# An antibody Fv against Chlorovirus glutaredoxin, one side chain after another

Let us begin with the starting design, an antibody Fv that sat across a loop and the adjoining helix of glutaredoxin from Chlorovirus. Every structure and binding outcome here was predicted by computation, and none came from an assay.

The target: MSFKLFVRPGCPYSTKAKRELTKHGKKYISVSCKDVDDLKAKLKEHKLRIPKVLTFPRVYNGSRLIGGCDDLVKHLRK

The starting design: VH: QVQLVQSGAEVKKPGSSVKVSCKASGGIFSDDDINWVRQAPGQGLEWMGGIDLESGAANYAQKFQGRVTITADKSTSTAYMELSSLRSEDTAVYYCARFGDDGDDILHGMLVWGQGTTVTVSS VL: QSVLTQPPSASGTPGQRVTISCSGSSSLSSKSLINWYQQLPGTAPKLLIYDNNYRLSGVPDRFSGSKSGTSASLAISGLQSEDEADYYCAAWVQSLMETVFGGGIKLTVL

Folding the sequences together gives this model.
């Protein structure tokens, strides 16, 4: 499975999520979003469920919602 | 080690535009963003926006939406900030900055700062 | 309508402990990470404390950060004359999708 990150430029949590994946040797794709409405649109384009929490980053492994940056870090350290 | 080098000081008239450059040297990681922060004389720091140098996607603080344009040239590892419809209150030092690491720790702070570019808006 | 509010100034004498505050508004999540920047006159800001309480390598251990809820503090023990500077707290504010700086505190060492 591969990671998909929905990110916002200038967001330090988005940047950290990318760097944590690289540090752990994980491949990912990054989708830059303009705002929450664009996030929802891009999630639909990628056939992903829109989560209750709509903050940046949003991180998926395949179709599974991991959550935000903190959730990704916990996921990678398990 | 990554360094950020900015373009030189500018003197501008009200109503004009200014474009400041920020060249990253010593390597660019696709995972890094360039942030723009300004500081008017005797005032605090103010975030203007940021850009992902790899994709060129930018995000702007709401205060500057519609007046600021942040762009990047991936081939030269250079970000640009253009502020239009300049007013006297836009007189400030403009900094670029990027996130960084402290050893193995990936941190949420702006570690590397450019030297700043003074923009003076006067008649 | 500042998301991060700091008093405009603080002072102390050499050798004393000073605490510099940063108060978050309701827009700031209790899970937000606060960074602290030092700015010496005529220079760019310098990252001092990241992620609430971690010192950047090379920062003296007399600097410490803490956070409780949406309020953060920077403590400087054994105050020295070179600590005279402006100090800014900062955070990414998810509800605004922006980085916000506090107004800054001018620390004077008497």
């Amino acid at each position: 499975m591969s990671f998909k990150l929905f990110v916002r430029p200038g967001c330090p949590y988005s940047t950290k999520a990318k760097r944590e994946l690289t540090k752990h040797g994980k491949k990912y794709i990054s989708v830059s979003c303009k705002d929450v409405d664009d996030l929802k649109a891009k999630l639909k384009e990628h056939k992903l469920r829109i989560p209750k929490v709509l903050t940046f980053p949003r991180v998926y492994n395949g179709s599974r919602l991991i959550g935000g940056c903190d959730d990704l870090v916990k996921h990678l350290r398990k | 080690q990554v360094q950020l080098v900015q373009s030189g000081a500018e003197v501008k008239k009200p109503g004009s535009s200014v474009k400041v450059s920020c060249k990253a040297s010593g390597g660019i990681f696709s995972d890094d963003d360039i942030n723009w922060v300004r500081q008017a004389p005797g005032q605090g720091l103010e975030w203007m926006g940021g850009i992902d140098l790899e994709s060129g996607a930018a995000n702007y603080a709401q205060k500057f939406q519609g007046r600021v344009t942040i762009t990047a040239d991936k081939s030269t590892s250079t970000a640009y900030m253009e502020l239009s419809s300049l007013r006297s209150e836009d007189t400030a030092v403009y900094y670029c900055a990027r996130f960084g690491d402290d050893g193995d720790d990936i941190l949420h702070g702006m570690l590397v700062w450019g030297q700043g570019t003074t923009v003076t808006v006067s008649s | 309508q500042s998301v991060l509010t700091q008093p405009p100034s603080a002072s102390g004498t050499p050798g004393q402990r000073v605490t510099i505050s940063c108060s978050g508004s309701s827009s700031l999540s209790s899970k937000s990470l606060i960074n602290w920047y030092q700015q010496l006159p005529g220079t760019a800001p310098k990252l001092l404390i990241y992620d609430n309480n971690y010192r950047l390598s090379g920062v003296p251990d007399r600097f410490s950060g803490s956070k409780s809820g949406t309020s953060a503090s920077l403590a400087i023990s054994g105050l020295q004359s070179e600590d005279e500077a402006d100090y800014y707290c900062a955070a990414w504010v998810q509800s605004l999708m922006e980085t916000v700086f506090g107004g800054g505190i001018k620390l004077t060492v008497l």

I will mark binder residues HC for the heavy chain and LC for the light; residues without either mark belong to the target. Numbering is sequential along each chain, not by an antibody scheme.

The target's stretch from Arg8 to Tyr13 lay against HC Asn59, HC Phe99 and LC Trp92, while HC Asp33 hydrogen-bonded to the backbone of Gly10. Along the helix, Lys18 paired with HC Asp52, and Arg19 with HC Asp32 and HC Asp101. HC Ile106 lay across Lys16, Arg19, Glu20 and Lys23.

## Around the target's Arg8, Pro9 and Gly10

In round 1, the variant with HC N59Y and LC S32V was predicted to be a far weaker binder than the starting design, our incumbent. HC Asn59 had hydrogen-bonded to Arg8 and the backbone of Pro9, whereas LC Ser32 had only grazed Tyr13. A bulky tyrosine plausibly could not reproduce those bonds, but there was no reliable pose to check.

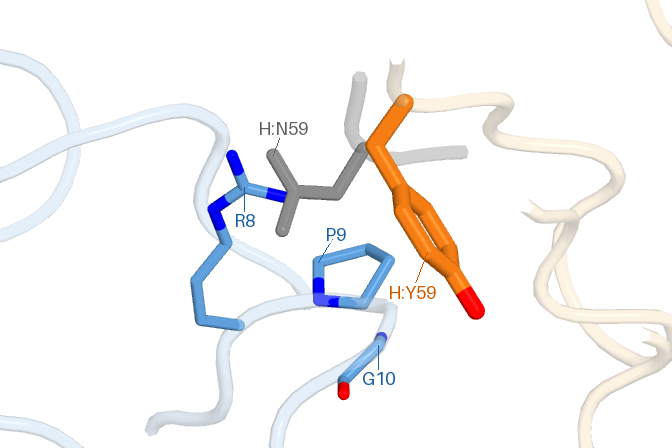
HC N59Y beside target Arg8, Pro9 and Gly10, with the old side chain gray, the new one orange and target residues blue. These views use one predicted model apiece and draw its polar contacts as dashes; some don't hold up in repeat predictions, and the text doesn't count them.

In round 2, the predicted affinity conferred by HC D31Y, HC N59D and LC W92S trailed the incumbent's by a wide margin. HC Asp31 had bonded to Thr22 and Tyr28, and LC Trp92 had covered Arg8 and Gly10 through Tyr13. Serine offers little of that surface, and aspartate lacks asparagine's hydrogen-bond donor. The variant could not be placed with confidence, so these remained possible causes only.

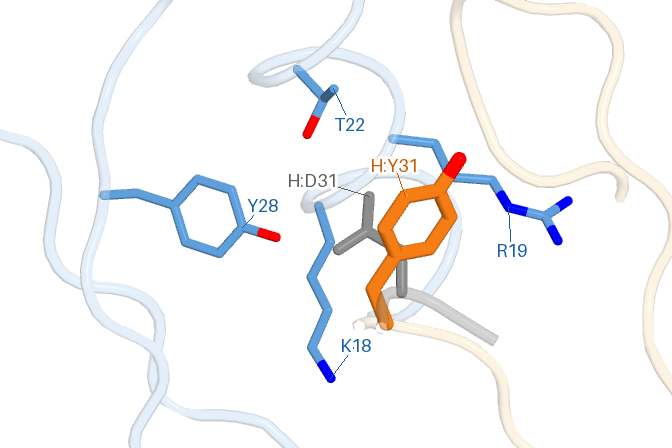
HC D31Y near target Lys18, Arg19, Thr22 and Tyr28, with the variant laid onto the earlier design's pose.

Round 3 put HC F99Y and LC M97D in the binder: likely a better binder than the incumbent, by prediction. HC Tyr99 stayed against Gly10, Pro12 and Thr15, let go of Cys11, and added hydrogen bonds to the Gly10 backbone and, through its own backbone, to Arg19. LC Met97 had rested on Arg8 and Asp35; aspartate now met Arg8 with a salt bridge. Either could have helped, and both replacements were carried forward.

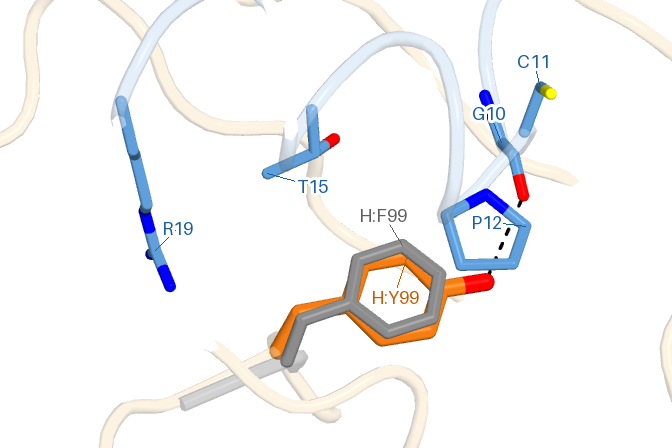
HC F99Y among target Gly10, Cys11, Pro12, Thr15 and Arg19.

Modelled with the target, round 4's variant, HC A58Y with HC Y99I, seemed a weaker binder than the new incumbent. HC position 58 merely brushed Arg8 and Pro9 either way. Isoleucine touched Pro12, Thr15 and Arg19 but no longer reached Gly10, and HC Asp52 and HC Ser55 lost their bonds to target Ser32. I would infer that the aromatic ring's reach mattered.

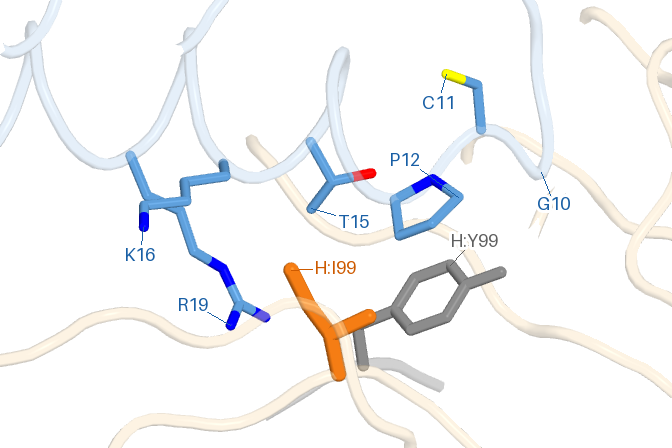
HC Y99I with target Gly10, Pro12, Thr15 and Arg19.

Round 5 brought HC D33E and LC Q94K: predicted binding deteriorated against the incumbent. The longer acid kept its bond to the Gly10 backbone but moved its packing from Gly10 to Pro9. LC Gln94, by now only skimming Thr55 and Phe56, gave way to a lysine lying on Tyr13. Elsewhere, HC Asp52 left Pro9 and HC Asp101 lost its salt bridge to Arg19, so the cost may have been indirect.

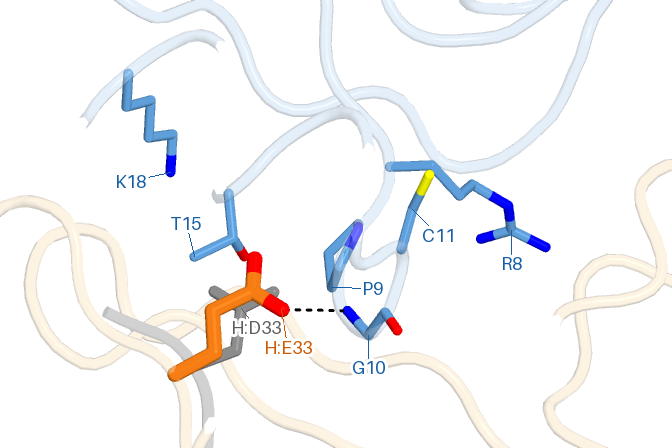
HC D33E beside target Pro9, Gly10 and Thr15.

## The target's Arg19 and the neighboring loops

In round 6, the variant with HC D32Y, HC N59Y and HC R98D was computed to be a much weaker binder than the incumbent. HC Asp98 turned a like-charge encounter with Arg19 into a salt bridge, while HC Tyr32 gave one up. HC Tyr59 leaned on Pro9 and Gly10 without asparagine's hydrogen bonds, the pose shifted, and HC Asp33 lost Gly10. Notice that one attractive new charge pair did not rescue the set.

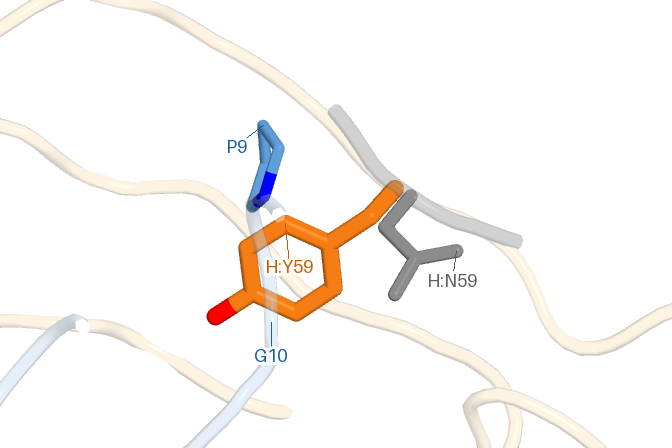
HC N59Y at target Pro9 and Gly10, with the old binder laid onto the new pose.

In round 7, the expected affinity with HC D32G, HC Y99R and LC D97I fell far short of the incumbent's. These replacements removed the acids paired with Arg19 and Arg8, and exchanged the ring on Pro12 for a positive charge. All three made the binder more positive toward a basic surface, a plausible penalty, though no trustworthy pose emerged.

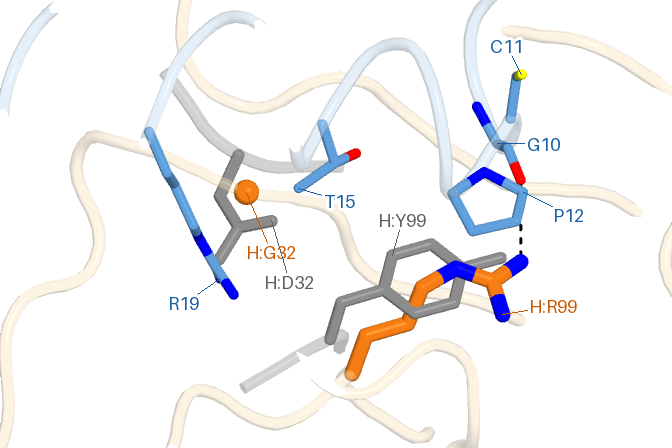
HC Y99R and HC D32G with target Gly10, Pro12, Thr15 and Arg19.

Round 8 placed HC A58V and HC N59L in the binder: likely a far poorer binder than the incumbent, as modelled. HC position 58 stayed at the fringe. Leucine, close to asparagine in size, still lay against Arg8 and Pro9 but could bond to neither. That suggested this site needed polar atoms as well as shape, although the valine's share was not isolated.

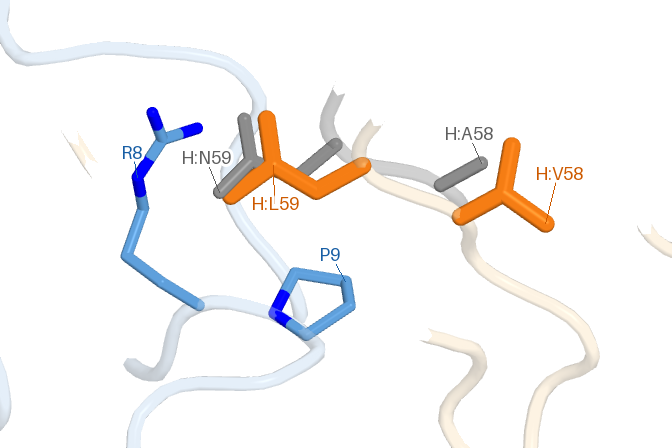
HC N59L and HC A58V beside target Arg8 and Pro9.

Round 9's variant, HC D101E with LC Q94F, appeared to be a stronger binder than the incumbent when modelled in complex. Where glutamine had hardly reached Thr55 and Phe56, phenylalanine settled against Tyr13 and Thr55, and LC Asp97 gained contact with Phe56. HC Glu101 only grazed Arg19 in this model, losing aspartate's salt bridge. Aromatic packing therefore looked the likelier benefit, but both replacements went forward together.

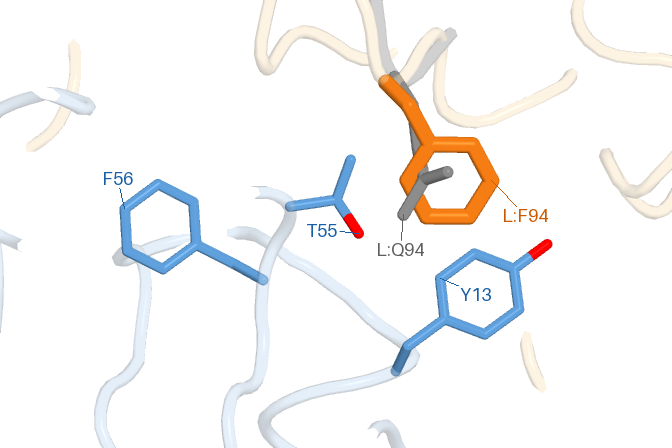
LC Q94F with target Tyr13, Thr55 and Phe56.

## CDR-H2, between the target's Pro9 and Lys18

Round 10 introduced HC N59Q and HC H108L: computed binding declined relative to the incumbent. Glutamine kept the hydrogen bond to Arg8 but missed the Pro9 backbone, perhaps because it was one carbon too long. Leucine touched Pro12, Tyr13 and Lys16, just as histidine had. LC Leu33 also lost its packing on Tyr13, and LC Asp97 its contact with Phe56.

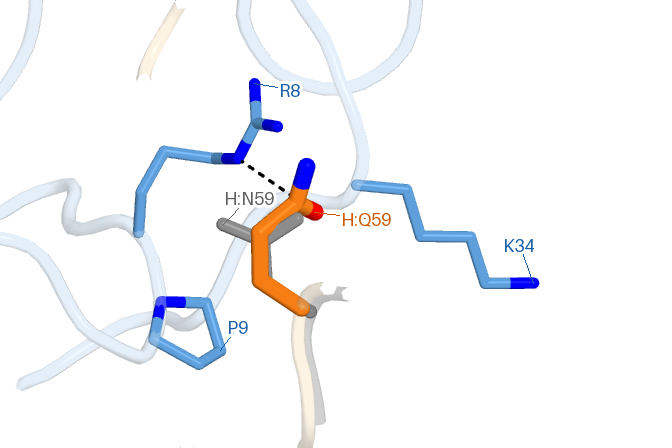
HC N59Q near target Arg8, Pro9 and Lys34.

In round 11, the variant with HC G50I and HC E54Q was predicted to bind far more weakly than the incumbent. Both positions gained contacts: isoleucine pressed on Gly10, which glycine had scarcely touched, and glutamine bonded to Lys18 and Tyr28, where glutamate had found no steady partner. But HC Asp33 lost its bond to Gly10, HC Asp52 its bond to target Ser32, and HC Asn59 its packing on Arg8. Bulk at HC position 50 may have displaced these neighbors.

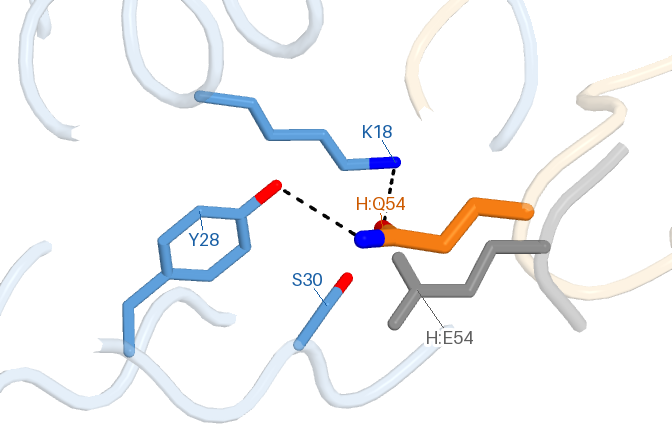
HC E54Q facing target Lys18, Tyr28 and Ser30.

In round 12, the modelled affinity conferred by HC G50N and HC D52K lagged far behind the incumbent's. HC Asp52 had touched Pro9, bonded to target Ser32 and paired with Lys18; lysine instead set positive against positive. HC Asn50 gained a bond to the Gly10 backbone as HC Asp33 lost its own, and HC Ser55 and HC Asn59 shed bonds too. Repulsion and crowding were both plausible.

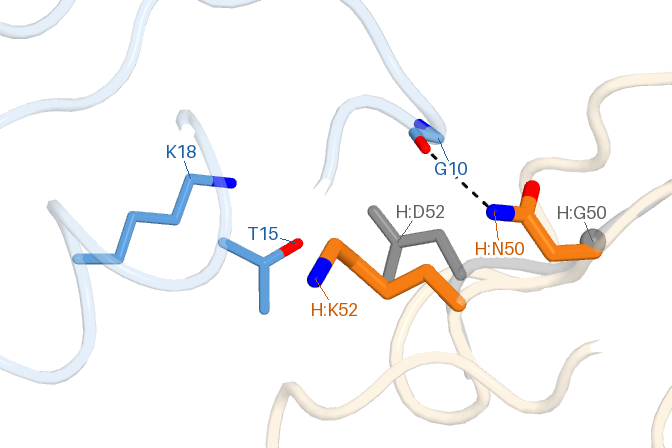
HC D52K and HC G50N near target Gly10, Thr15 and Lys18, with the old binder laid onto the new pose.

## The target's helix, from Pro12 to Lys23

Round 13 put HC D32S and LC L33I in the binder: likely on par with the incumbent in predicted binding. Isoleucine preserved leucine's packing and backbone hydrogen bond with Tyr13. Serine gave up the salt bridge to Arg19, which suggested that this bridge was dispensable, and that its loss alone had not explained rounds 6 and 7.

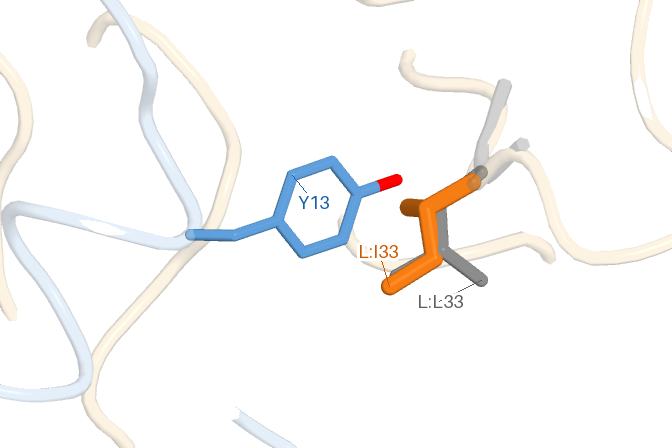
LC L33I against target Tyr13.

Modelled on the target, round 14's variant, with HC D31I, HC H108T and LC L33R, seemed a stronger binder than the incumbent. HC Asp31 had retained only glancing contacts, whereas isoleucine rested on Arg19. The smaller HC Thr108 kept Pro12 and Tyr13 but released Lys16. LC Arg33 held Tyr13 as leucine had and reached Asp70 for a salt bridge, despite approaching the positive Lys16.

Meanwhile, HC Glu54 paired with Lys18 and HC Glu101 settled on Arg19, though HC Tyr99 stopped packing against Gly10. The added packing and charge pairs may have outweighed the losses. No replacement was isolated, and all three were kept.

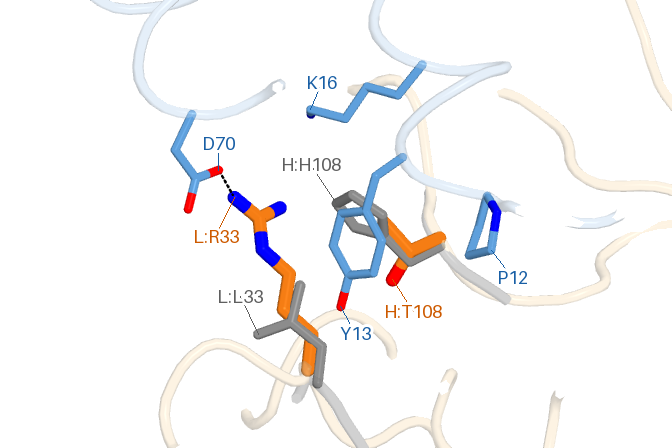
HC H108T and LC L33R with target Pro12, Tyr13, Lys16 and Asp70.

Round 15 brought HC G50A and HC Y99F: predicted binding held steady against the incumbent. Alanine, like glycine, only skimmed Pro9 and Gly10, consistent with room for a methyl group but not the larger side chains tried earlier. Phenylalanine traded tyrosine's hydrogen bond for packing on Gly10 and Cys11, and HC Asp33 gained a bond to Thr15. Neither replacement was retained.

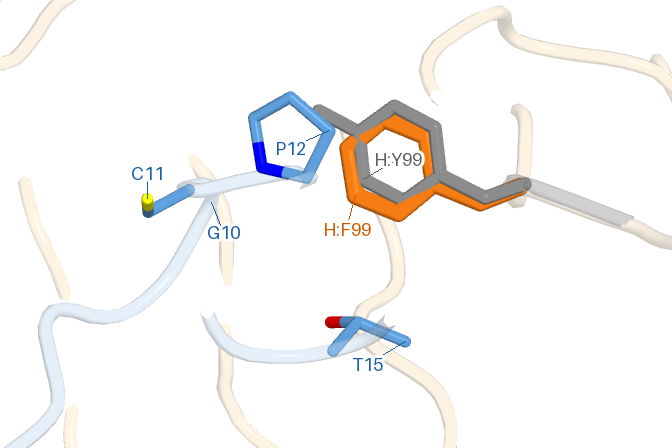
HC Y99F beside target Gly10, Cys11, Pro12 and Thr15.

In round 16, the variant with HC Y99F and HC D104N was about equal to the incumbent in computed binding. Phenylalanine made the same trade. HC position 104 bonded to Lys23 through its backbone, so asparagine kept that bond and added some packing. The tyrosine hydroxyl had now twice looked optional, hinting that LC Asp97 mattered more in round 3.

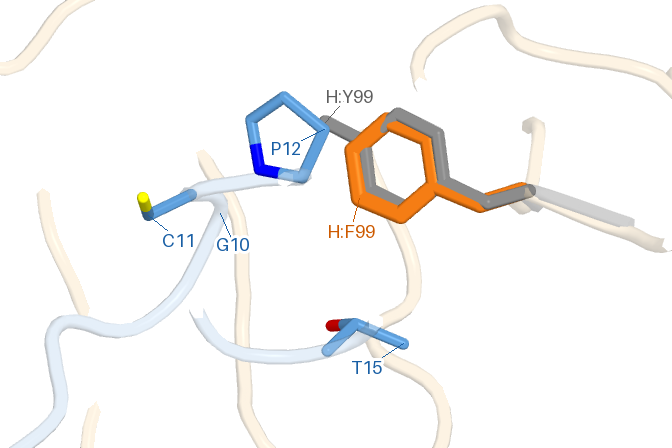
HC Y99F in this variant, with target Gly10, Cys11, Pro12 and Thr15.

## Charge pairs at the target's Lys18 and Arg8

In round 17, the predicted affinity conferred by HC E54I and LC S30V roughly equalled the incumbent's. Isoleucine forfeited the salt bridge to Lys18, and LC position 30 had no lasting contact before or after. Perhaps HC Asp52 was partner enough for Lys18, or a new bond from HC Asp33 to Thr15 compensated.

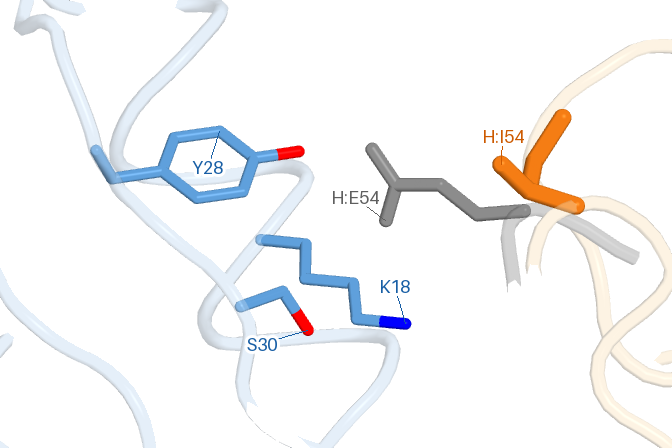
HC E54I near target Lys18, Tyr28 and Ser30.

Round 18 placed HC D33Y and LC D97Y in the binder: likely a poorer binder than the incumbent, by prediction. HC Tyr33 spread over Pro9, Gly10 and Thr15 but lost the bond to the Gly10 backbone. LC Tyr97 touched Arg8, Asp35 and Phe56 without aspartate's salt bridge. HC Asp32 also lost Arg19, and HC Asp52 lost target Pro9 and Ser32. Broader packing apparently did not repay the missing polar interactions.

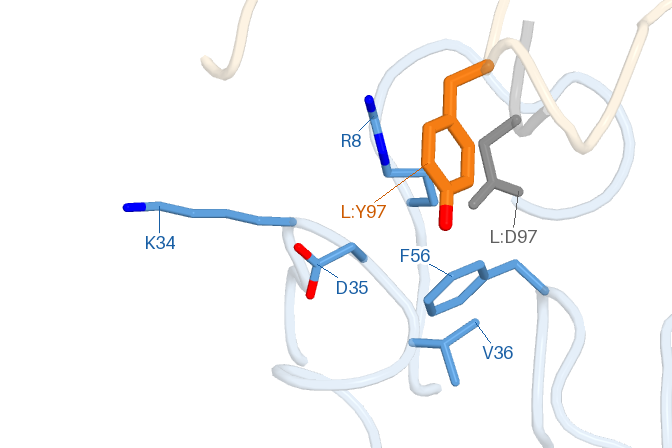
LC D97Y with target Arg8, Asp35 and Phe56.

## The whole interface

The best design overall came from round 14 and was predicted to bind far better than the start. It carried HC D31I, HC F99Y, HC D101E and HC H108T, with LC L33R, LC Q94F and LC M97D.

Its sequence: VH: QVQLVQSGAEVKKPGSSVKVSCKASGGIFSIDDINWVRQAPGQGLEWMGGIDLESGAANYAQKFQGRVTITADKSTSTAYMELSSLRSEDTAVYYCARYGEDGDDILTGMLVWGQGTTVTVSS VL: QSVLTQPPSASGTPGQRVTISCSGSSSLSSKSRINWYQQLPGTAPKLLIYDNNYRLSGVPDRFSGSKSGTSASLAISGLQSEDEADYYCAAWVFSLDETVFGGGIKLTVL

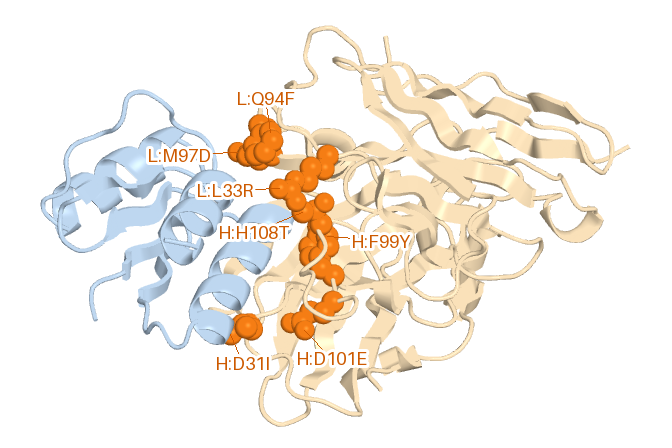
The whole final complex, target pale blue and binder pale orange, with side chains that differ from the start as orange spheres.

So what did this target want? At its Arg8 to Gly10 loop, the predictions favored short, precisely placed polar groups: asparagine at HC 59 and aspartate at HC 33 and LC 97. Along its basic helix they favored acids, with HC Asp52 facing Lys18 and, in the final model, HC Glu101 bridging to Arg19. The acids at HC 32 and HC 54 appeared more negotiable.

Around Pro12 and Tyr13, they favored aromatic cover: tyrosine or phenylalanine at HC 99, tryptophan at LC 92 and phenylalanine at LC 94. Isoleucine at HC 31, threonine at HC 108 and an arginine reaching Asp70 from LC 33 were favored as a group. HC Ile106 lay along the helix but was never varied.

Because the replacements came in combinations, each of these preferences was an inference. With that caution, the predictions favored keeping HC 50 tiny, avoiding positive charge at HC 52 and HC 99, and preserving the hydrogen bonds that HC 33 and HC 59 made to the target's backbone, even when a larger side chain offered more contact.